User: The target is a C-type lysozyme inhibitor domain-containing protein from Bacteroidota: MFASVASAQLSPKGADKDKHGCKGSAGYTFSVIKNDCVRIFEEKIQLKEVDNKKSYISNAAVILSEDGKKAEIFLPSSDGSLVLDKLASKKAVVYKKGQYTLTKNKNAYTLKLANKVVFKS

The starting binder is this nanobody: EVQLVESGGGLVQPGGSLTLSCAASGFTFPIGFMAWYRQAPGKKRELVAGVFIDGDTIYMDSVKGRFTISRDNAKNSVYLQMNSLRAEDTAVYYCAAILKRRLLRYYWGQGTLVTVSS

Here is the predicted structure of the unmutated complex.
């Protein structure tokens, strides 16, 4: 007679929820704009890092507010997000916070740090 | 040196099955998400299935019920069992790894071709 051994539980010891209750081990991080936990790699707006010569590719993700006045950006180098405010302009759709500038041109997004393009769709 | 090595691709008839394997090496931190992406000619690369370190899984709608993803955390390996294959599943399949603390940083394998044809 053979007894089956139950499969081991895969939950990490001390399950890693952040201060907003988001379980990072399942890919969740907090979105300020959505006021909820999201899987940022599932977000529609993805930008690729313009850097070359690495063994990996880094993305940035963008969540736009429903009224279009704010853009939340998620960067691979940071644990949180940054919320950019839309600038008043008739010529372009531009969001800015500190040294970060996100420009939307039709269906394309460009993210600059200072004056350098660092990510684009 | 970080490496992701795919295997198991090939030519298969419609309705057939294949198992894709990917072994990851050179990582010094936990791999939070391992996944299979695919890219058909003239199409953008798309997520097929993914599995998180805690075992949670995601699938694109068109493969649910036909494909099963699994991972072996001890071997840093991920597998894709593909059943009931269709012509539209023809693509280059890429293994991807995303580190637990750097959720938008993707390490990619070289790809393995799956062709579903009579």
């Amino acid at each position: 007679m053979f007894a089956s051994v139950a499969s081991a539980q895969l939950s990490p010891k001390g399950a890693d929820k952040d201060k907003h209750g988001c379980k990072g081990s399942a890919g969740y991080t907090f979105s300020v704009i959505k006021n909820d936990c999201v899987r940022i790699f599932e977000e529609k707006i993805q930008l690729k890092e313009v850097d070359n010569k690495k063994s990996y590719i880094s993305n940035a993700a963008v969540i736009l507010s429903e009224d279009g006045k704010k853009a939340e950006i998620f960067l691979p180098s940071s644990d949180g997000s940054l919320v950019l405010d839309k600038l008043a302009s008739k010529k372009a759709v531009v969001y800015k916070k500190g040294q970060y500038t996100l420009t939307k041109n039709k269906n394309a997004y460009t993210l600059k740090l200072a004056n350098k393009v660092v990510f684009k769709s | 040196e970080v490496q992701l090595v795919e295997s198991g691709g090939g030519l298969v008839q419609p309705g057939g099955s294949l198992t894709l394997s990917c072994a990851a090496s050179g990582f010094t931190f936990p791999i939070g998400f391992m996944a299979w992406y695919r890219q058909a000619p003239g199409k953008k690369r798309e997520l097929v299935a993914g599995v998180f370190i805690d075992g949670d899984t995601i699938y694109m709608d068109s493969v649910k019920g036909r494909f099963t993803i699994s991972r072996d955390n001890a071997k840093n390996s991920v597998y894709l069992q593909m059943n009931s294959l269709r012509a539209e599943d023809t693509a280059v399949y890429y293994c991807a790894a995303i580190l637990k603390r750097r959720l938008l940083r993707y390490y990619w394998g070289q790809g393995t071709l799956v062709t579903v044809s009579s």

Where do they meet?

Model: Structures and binding changes here are all computed predictions, with nothing measured in a lab. With each chain numbered sequentially, the binder's CDR2 covers a target loop from Lys23 to Gly27 and reaches Arg39 and the helix residue Phe41. CDR3 runs along the target strand from Ile57 to Ala61, with binder Leu104 against a largely hydrophobic patch. The starting nanobody is the first template, meaning the best design so far, on which substitutions are made.

User: What does Asp56Ser do in CDR2?

Model: Predicted binding is about the same, so the template stays. Aspartate forms a salt bridge with target Arg39, whereas serine only grazes Arg39 and Ala26. That bridge appears dispensable.

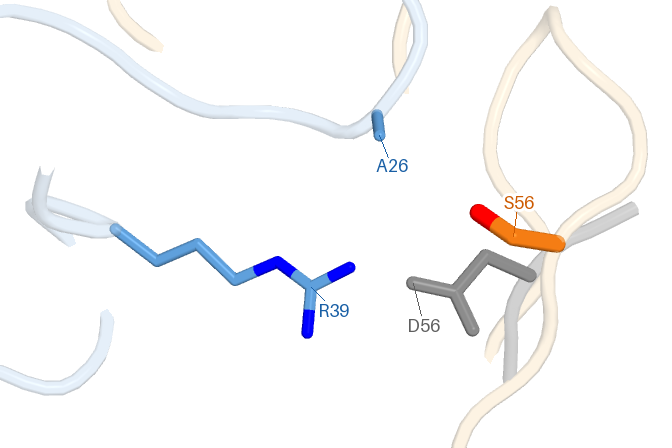
Asp56Ser near target Ala26 and Arg39, with the old side chain gray, the new one orange and target residues blue. These views use one predicted model apiece and draw its polar contacts as dashes; a bond that most other predictions lack is treated as absent in the text.

User: And Ile53Tyr/Asp54Tyr/Tyr107Thr?

Model: This variant comes out behind in the prediction and is dropped. In the template, binder Ile53 rests on target Ser25, Asp54 pairs with target Lys23, and Tyr107 lies against target Tyr56. The variant cannot be placed reliably, so lost charge pairing and crowding in CDR2 are only possible explanations.

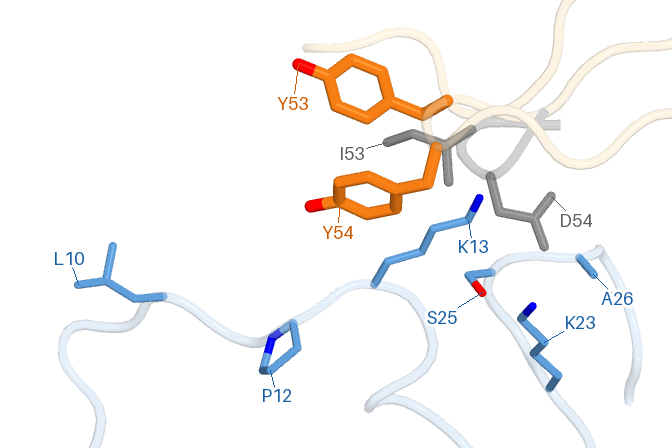
Ile53Tyr/Asp54Tyr with target residues including Lys23, Ser25 and Ala26.

User: How does Phe52Leu fare?

Model: The modelled interaction is essentially unchanged, and phenylalanine stays. Its ring spans target Ala26, Gly27, Arg39 and Phe41, while leucine keeps only Ala26 and Arg39. Binder Asp54 also loses its salt bridge, but new contacts, such as binder Ile58 with target Glu42, may compensate.

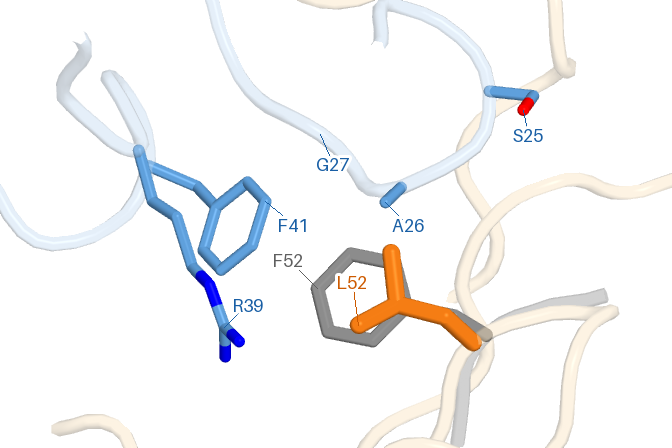
Phe52Leu beside target Ala26, Gly27, Arg39 and Phe41.

User: What about Ile53Leu/Ile58Lys/Tyr106Trp?

Model: Predicted binding is stronger, and this becomes the template. Leu53 still rests on target Ser25 and adds a backbone hydrogen bond to it. Where Ile58 hardly reaches the target, Lys58 forms a salt bridge with target Glu42, though it also approaches the positive Arg39. In CDR3, Trp106 keeps the backbone hydrogen bond to target Ile57, and its broader ring lies against target Phe41 instead of Asn59. Any of these could help, and this variant does not separate them.

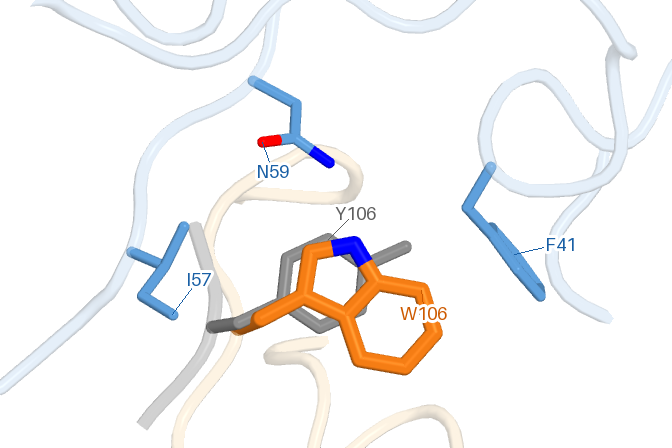
Tyr106Trp with target Phe41, Ile57 and Asn59.

User: What happens with Asp56Ser/Arg105Ile?

Model: The pair is predicted to improve binding, and both substitutions carry forward. Ser56 again gives up the bridge to target Arg39. Ile105 retains arginine's contact with target Tyr56 and adds target Pro76. Since Asp56Ser alone is neutral on the earlier template, the likelier contributor is isoleucine, whose compact hydrocarbon side chain suits those rings.

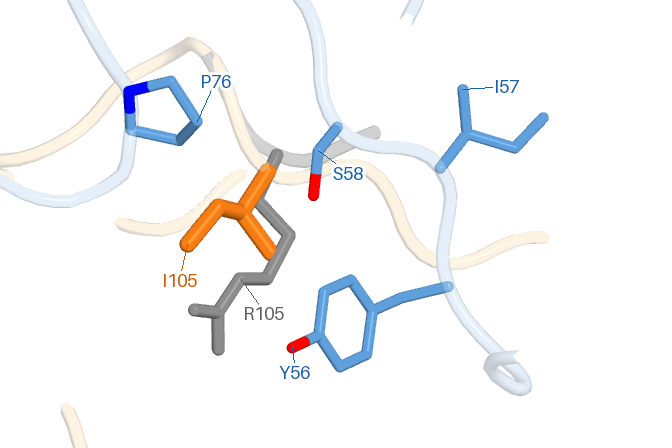
Arg105Ile among target Tyr56, Ile57, Ser58 and Pro76.

User: And Leu53Ile/Leu104Gly/Ile105Arg?

Model: The modelled interaction gets much weaker, and the template stands. Binder Leu104 normally nestles among target Ile40, Asn59, Ala60, Phe74, Leu75 and Pro76, and glycine has no side chain to fill that space. This is a plausible cause, but the variant has no dependable bound structure and also reverses two adopted substitutions, which touch target Ser25, Tyr56 and Pro76.

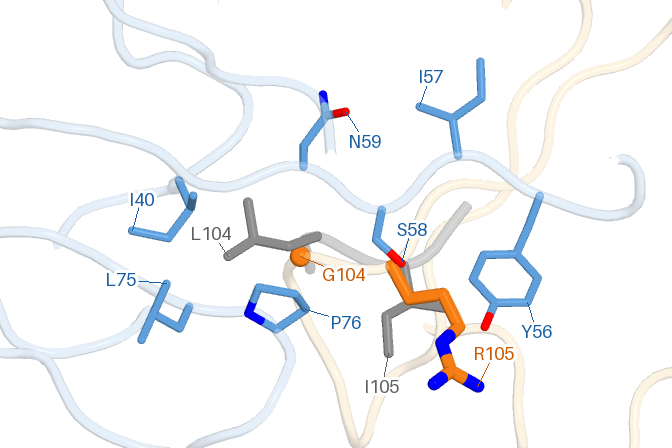
Leu104Gly/Ile105Arg with target residues including Ile40, Tyr56, Asn59 and Pro76.

User: What does Leu53Thr do?

Model: It is predicted to impair binding, so leucine stays. Threonine preserves the backbone hydrogen bond with target Ser25 but no longer packs against it. This suggests that leucine's longer side chain adds something beyond the backbone pairing.

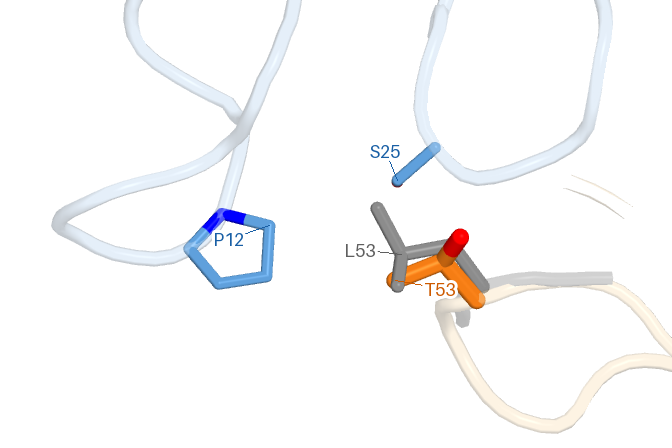
Leu53Thr near target Pro12 and Ser25.

User: How about Phe52Pro/Lys100Phe?

Model: Predicted binding is weaker, and neither is kept. Pro52 touches only target Ala26, giving up Gly27, Arg39 and Phe41. In CDR3, Lys100 has a salt bridge to target Asp16 and rests on target Gly24, whereas Phe100 merely brushes the surface. Either loss could matter.

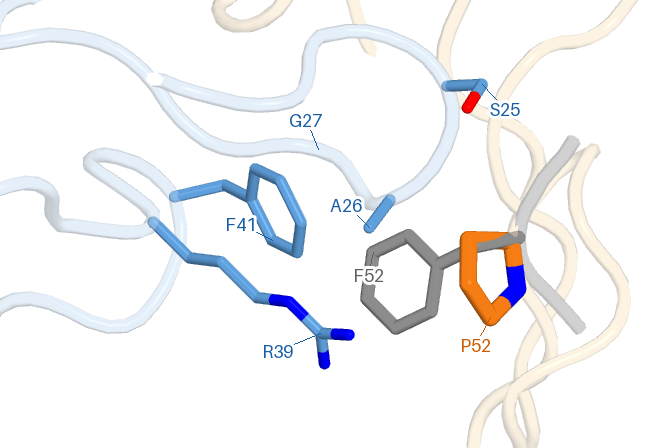
Phe52Pro beside target Ala26, Gly27, Arg39 and Phe41.

User: What comes of Ile98Thr in CDR3?

Model: It comes out ahead in the prediction and joins the template. Neither side chain has a stable target contact, so direct interactions do not explain the gain. Elsewhere, binder Arg101 replaces Lys100 against target Gly24, while binder Arg102 gains contact with target Asp79 and a hydrogen bond to the backbone of target Ser78. Threonine may change how the loop settles.

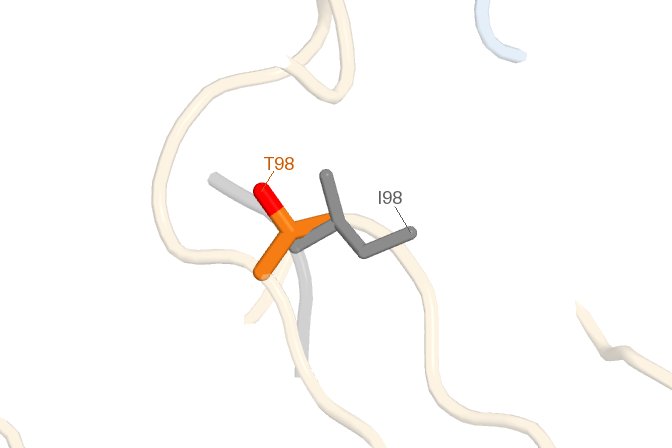
Ile98Thr, with no target residue close enough to draw.

User: And Lys100Leu?

Model: The modelled interaction gets stronger, making this the template. By now Lys100 only skims target Pro76, and leucine likewise just skims target Gly24 and Ser25. Its neighbors shift: binder Arg102 gains target Ser77, Leu103 gains target Gly27, and Leu104 gains target Ala61. Meanwhile, binder Arg101 leaves target Gly24 and Arg102 loses hydrogen bonds to the target backbone. The benefit again looks indirect.

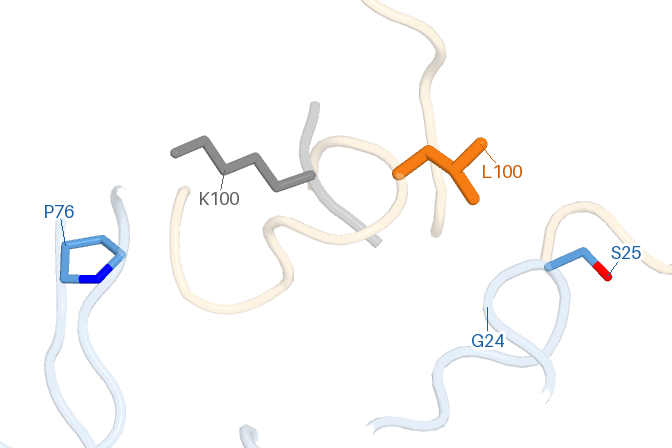
Lys100Leu near target Gly24, Ser25 and Pro76.

User: What about Phe33Arg/Arg102Leu?

Model: This variant falls far behind in the prediction and is discarded. In the template, Phe33 of CDR1 meets target Phe41, and Arg102 lies along target Ser77 to Asp79, forming a salt bridge with the aspartate. No reliable arrangement emerges for the variant. Putting charge at an aromatic contact and removing it from an ion pair could both be costly.

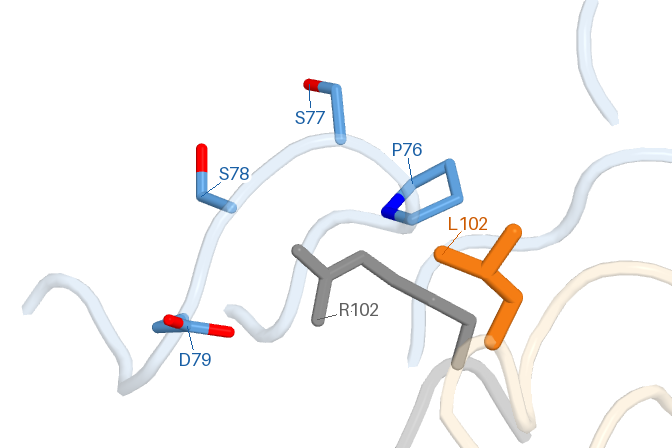
Arg102Leu alongside target Pro76, Ser77, Ser78 and Asp79.

User: How does Trp106Tyr compare?

Model: Predicted binding is much weaker, so tryptophan remains. Both rings touch target Phe41, and both residues make the backbone hydrogen bond to target Ile57. Binder Leu104 loses target Ala60, but the contacts hardly explain so large a drop. Tryptophan's larger surface may fill the space better, and the result suggests it contributes to the earlier triple substitution's gain.

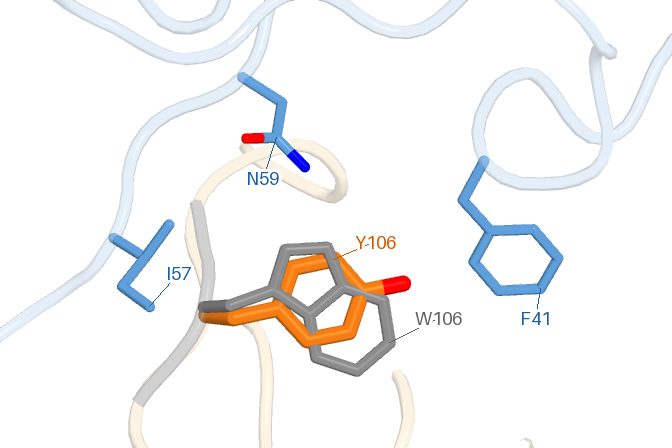
Trp106Tyr with target Phe41, Ile57 and Asn59.

User: What does Phe52Leu do on the current template?

Model: Here it is predicted to impair binding severely and is not adopted. Leucine holds target Ala26 and Phe41 but loses Gly27 and Arg39, and binder Asp54, Arg102 and Leu104 also shed contacts. The same substitution is neutral in the starting design, so tolerance depends on the surrounding sequence. Perhaps this interface has less freedom to compensate.

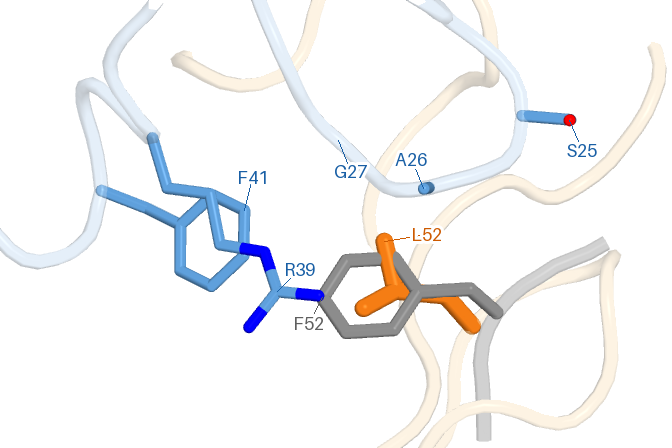
Phe52Leu with target Ala26, Gly27, Arg39 and Phe41.

User: And Ser56Arg/Leu104Ser/Ile105Arg?

Model: The modelled interaction gets far weaker, leaving the template in place. The variant's position on the target is uncertain, so any explanation rests on the old contacts. Arg56 could bring positive charge near target Arg39, Ser104 offers a small polar group to the hydrophobic patch, and Arg105 may forfeit target Pro76. Their effects cannot be separated.

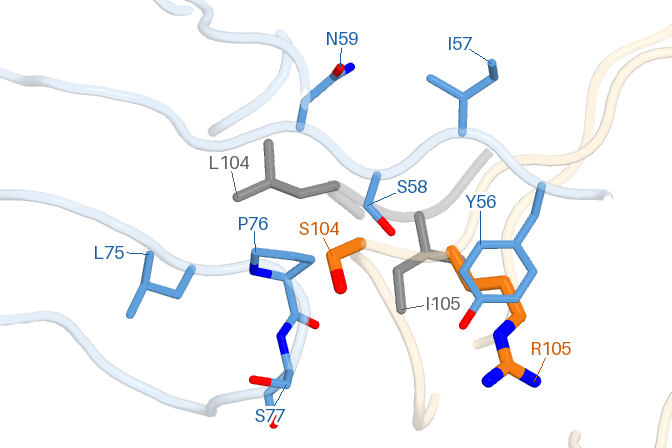
Leu104Ser/Ile105Arg laid onto the template's pose, with target residues including Tyr56, Asn59, Leu75 and Pro76.

User: What happens with Phe52Gln?

Model: It comes out far behind in the prediction, and phenylalanine is retained. Glutamine reaches target Ala26 and Arg39 but misses Gly27 and Phe41. A flexible polar amide seems a poor replacement for a flat hydrophobic ring here.

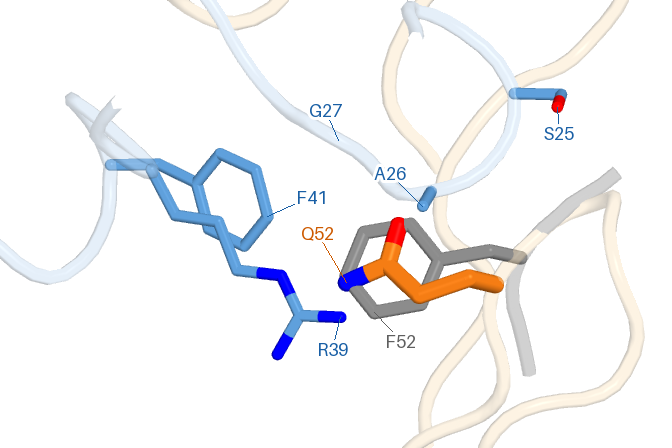
Phe52Gln beside target Ala26, Gly27, Arg39 and Phe41.

User: How about Phe52Trp/Arg101Ile?

Model: Predicted binding is far weaker, so the template is unchanged. Trp52 keeps all of phenylalanine's partners and adds a hydrogen bond to the backbone of target Ala26. Binder residue 101 makes only glancing contact before and after. These local contacts do not explain the drop, but binder Leu104 loses target Ala60 and Ala61, hinting that the larger ring or the loop substitution unsettles CDR3.

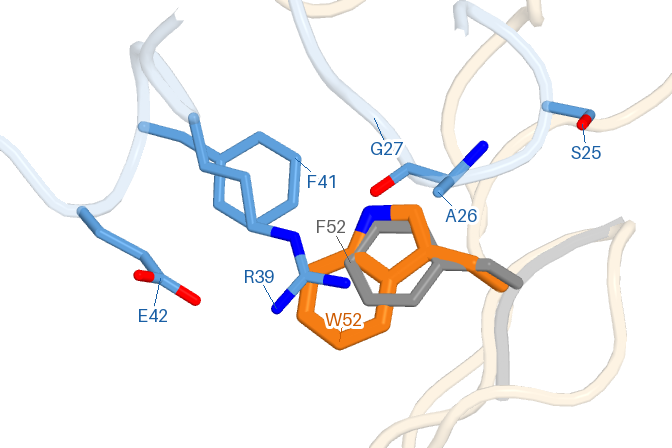
Phe52Trp among target Ala26, Gly27, Arg39, Phe41 and Glu42.

User: Which design is best overall?

Model: The template carrying Ile53Leu/Asp56Ser/Ile58Lys/Ile98Thr/Lys100Leu/Arg105Ile/Tyr106Trp comes out far ahead of the start in the prediction, with a confidently modelled interface.

Its sequence is: EVQLVESGGGLVQPGGSLTLSCAASGFTFPIGFMAWYRQAPGKKRELVAGVFLDGSTKYMDSVKGRFTISRDNAKNSVYLQMNSLRAEDTAVYYCAATLLRRLLIWYWGQGTLVTVSS

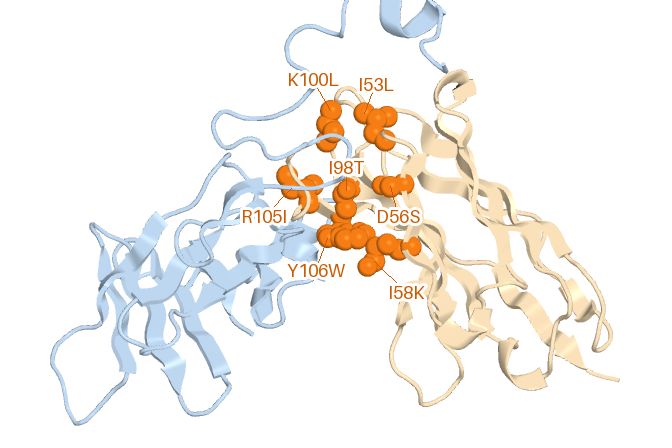
The final complex, with the target pale blue, the binder pale orange and side chains that differ from the start as orange spheres.

User: What does this target want from a binder?

Model: The predictions favor aromatic side chains around target Phe41, supplied by binder Phe33, Phe52 and Trp106, with single substitutions supporting the last two. Along the target strand, they favor backbone pairing by CDR3, with binder Leu104 in the hydrophobic patch and Ile105 against target Tyr56 and Pro76, although those two are only varied in combinations. Binder Leu53 suits the loop at target Ser25, while Thr98 and Leu100 seem to help CDR3 indirectly.

The favored design also pairs binder Asp54 with target Lys23, Lys58 with target Glu42, and Arg102 with target Asp79, though no variant isolates these bridges. Binder position 56 needs no acidic side chain.

The predictions argue against replacing Phe52 in the final binder, shrinking Trp106 to tyrosine or putting threonine at 53. More tentatively, they disfavor a small or polar residue at binder position 104 and arginine at 33 or 105.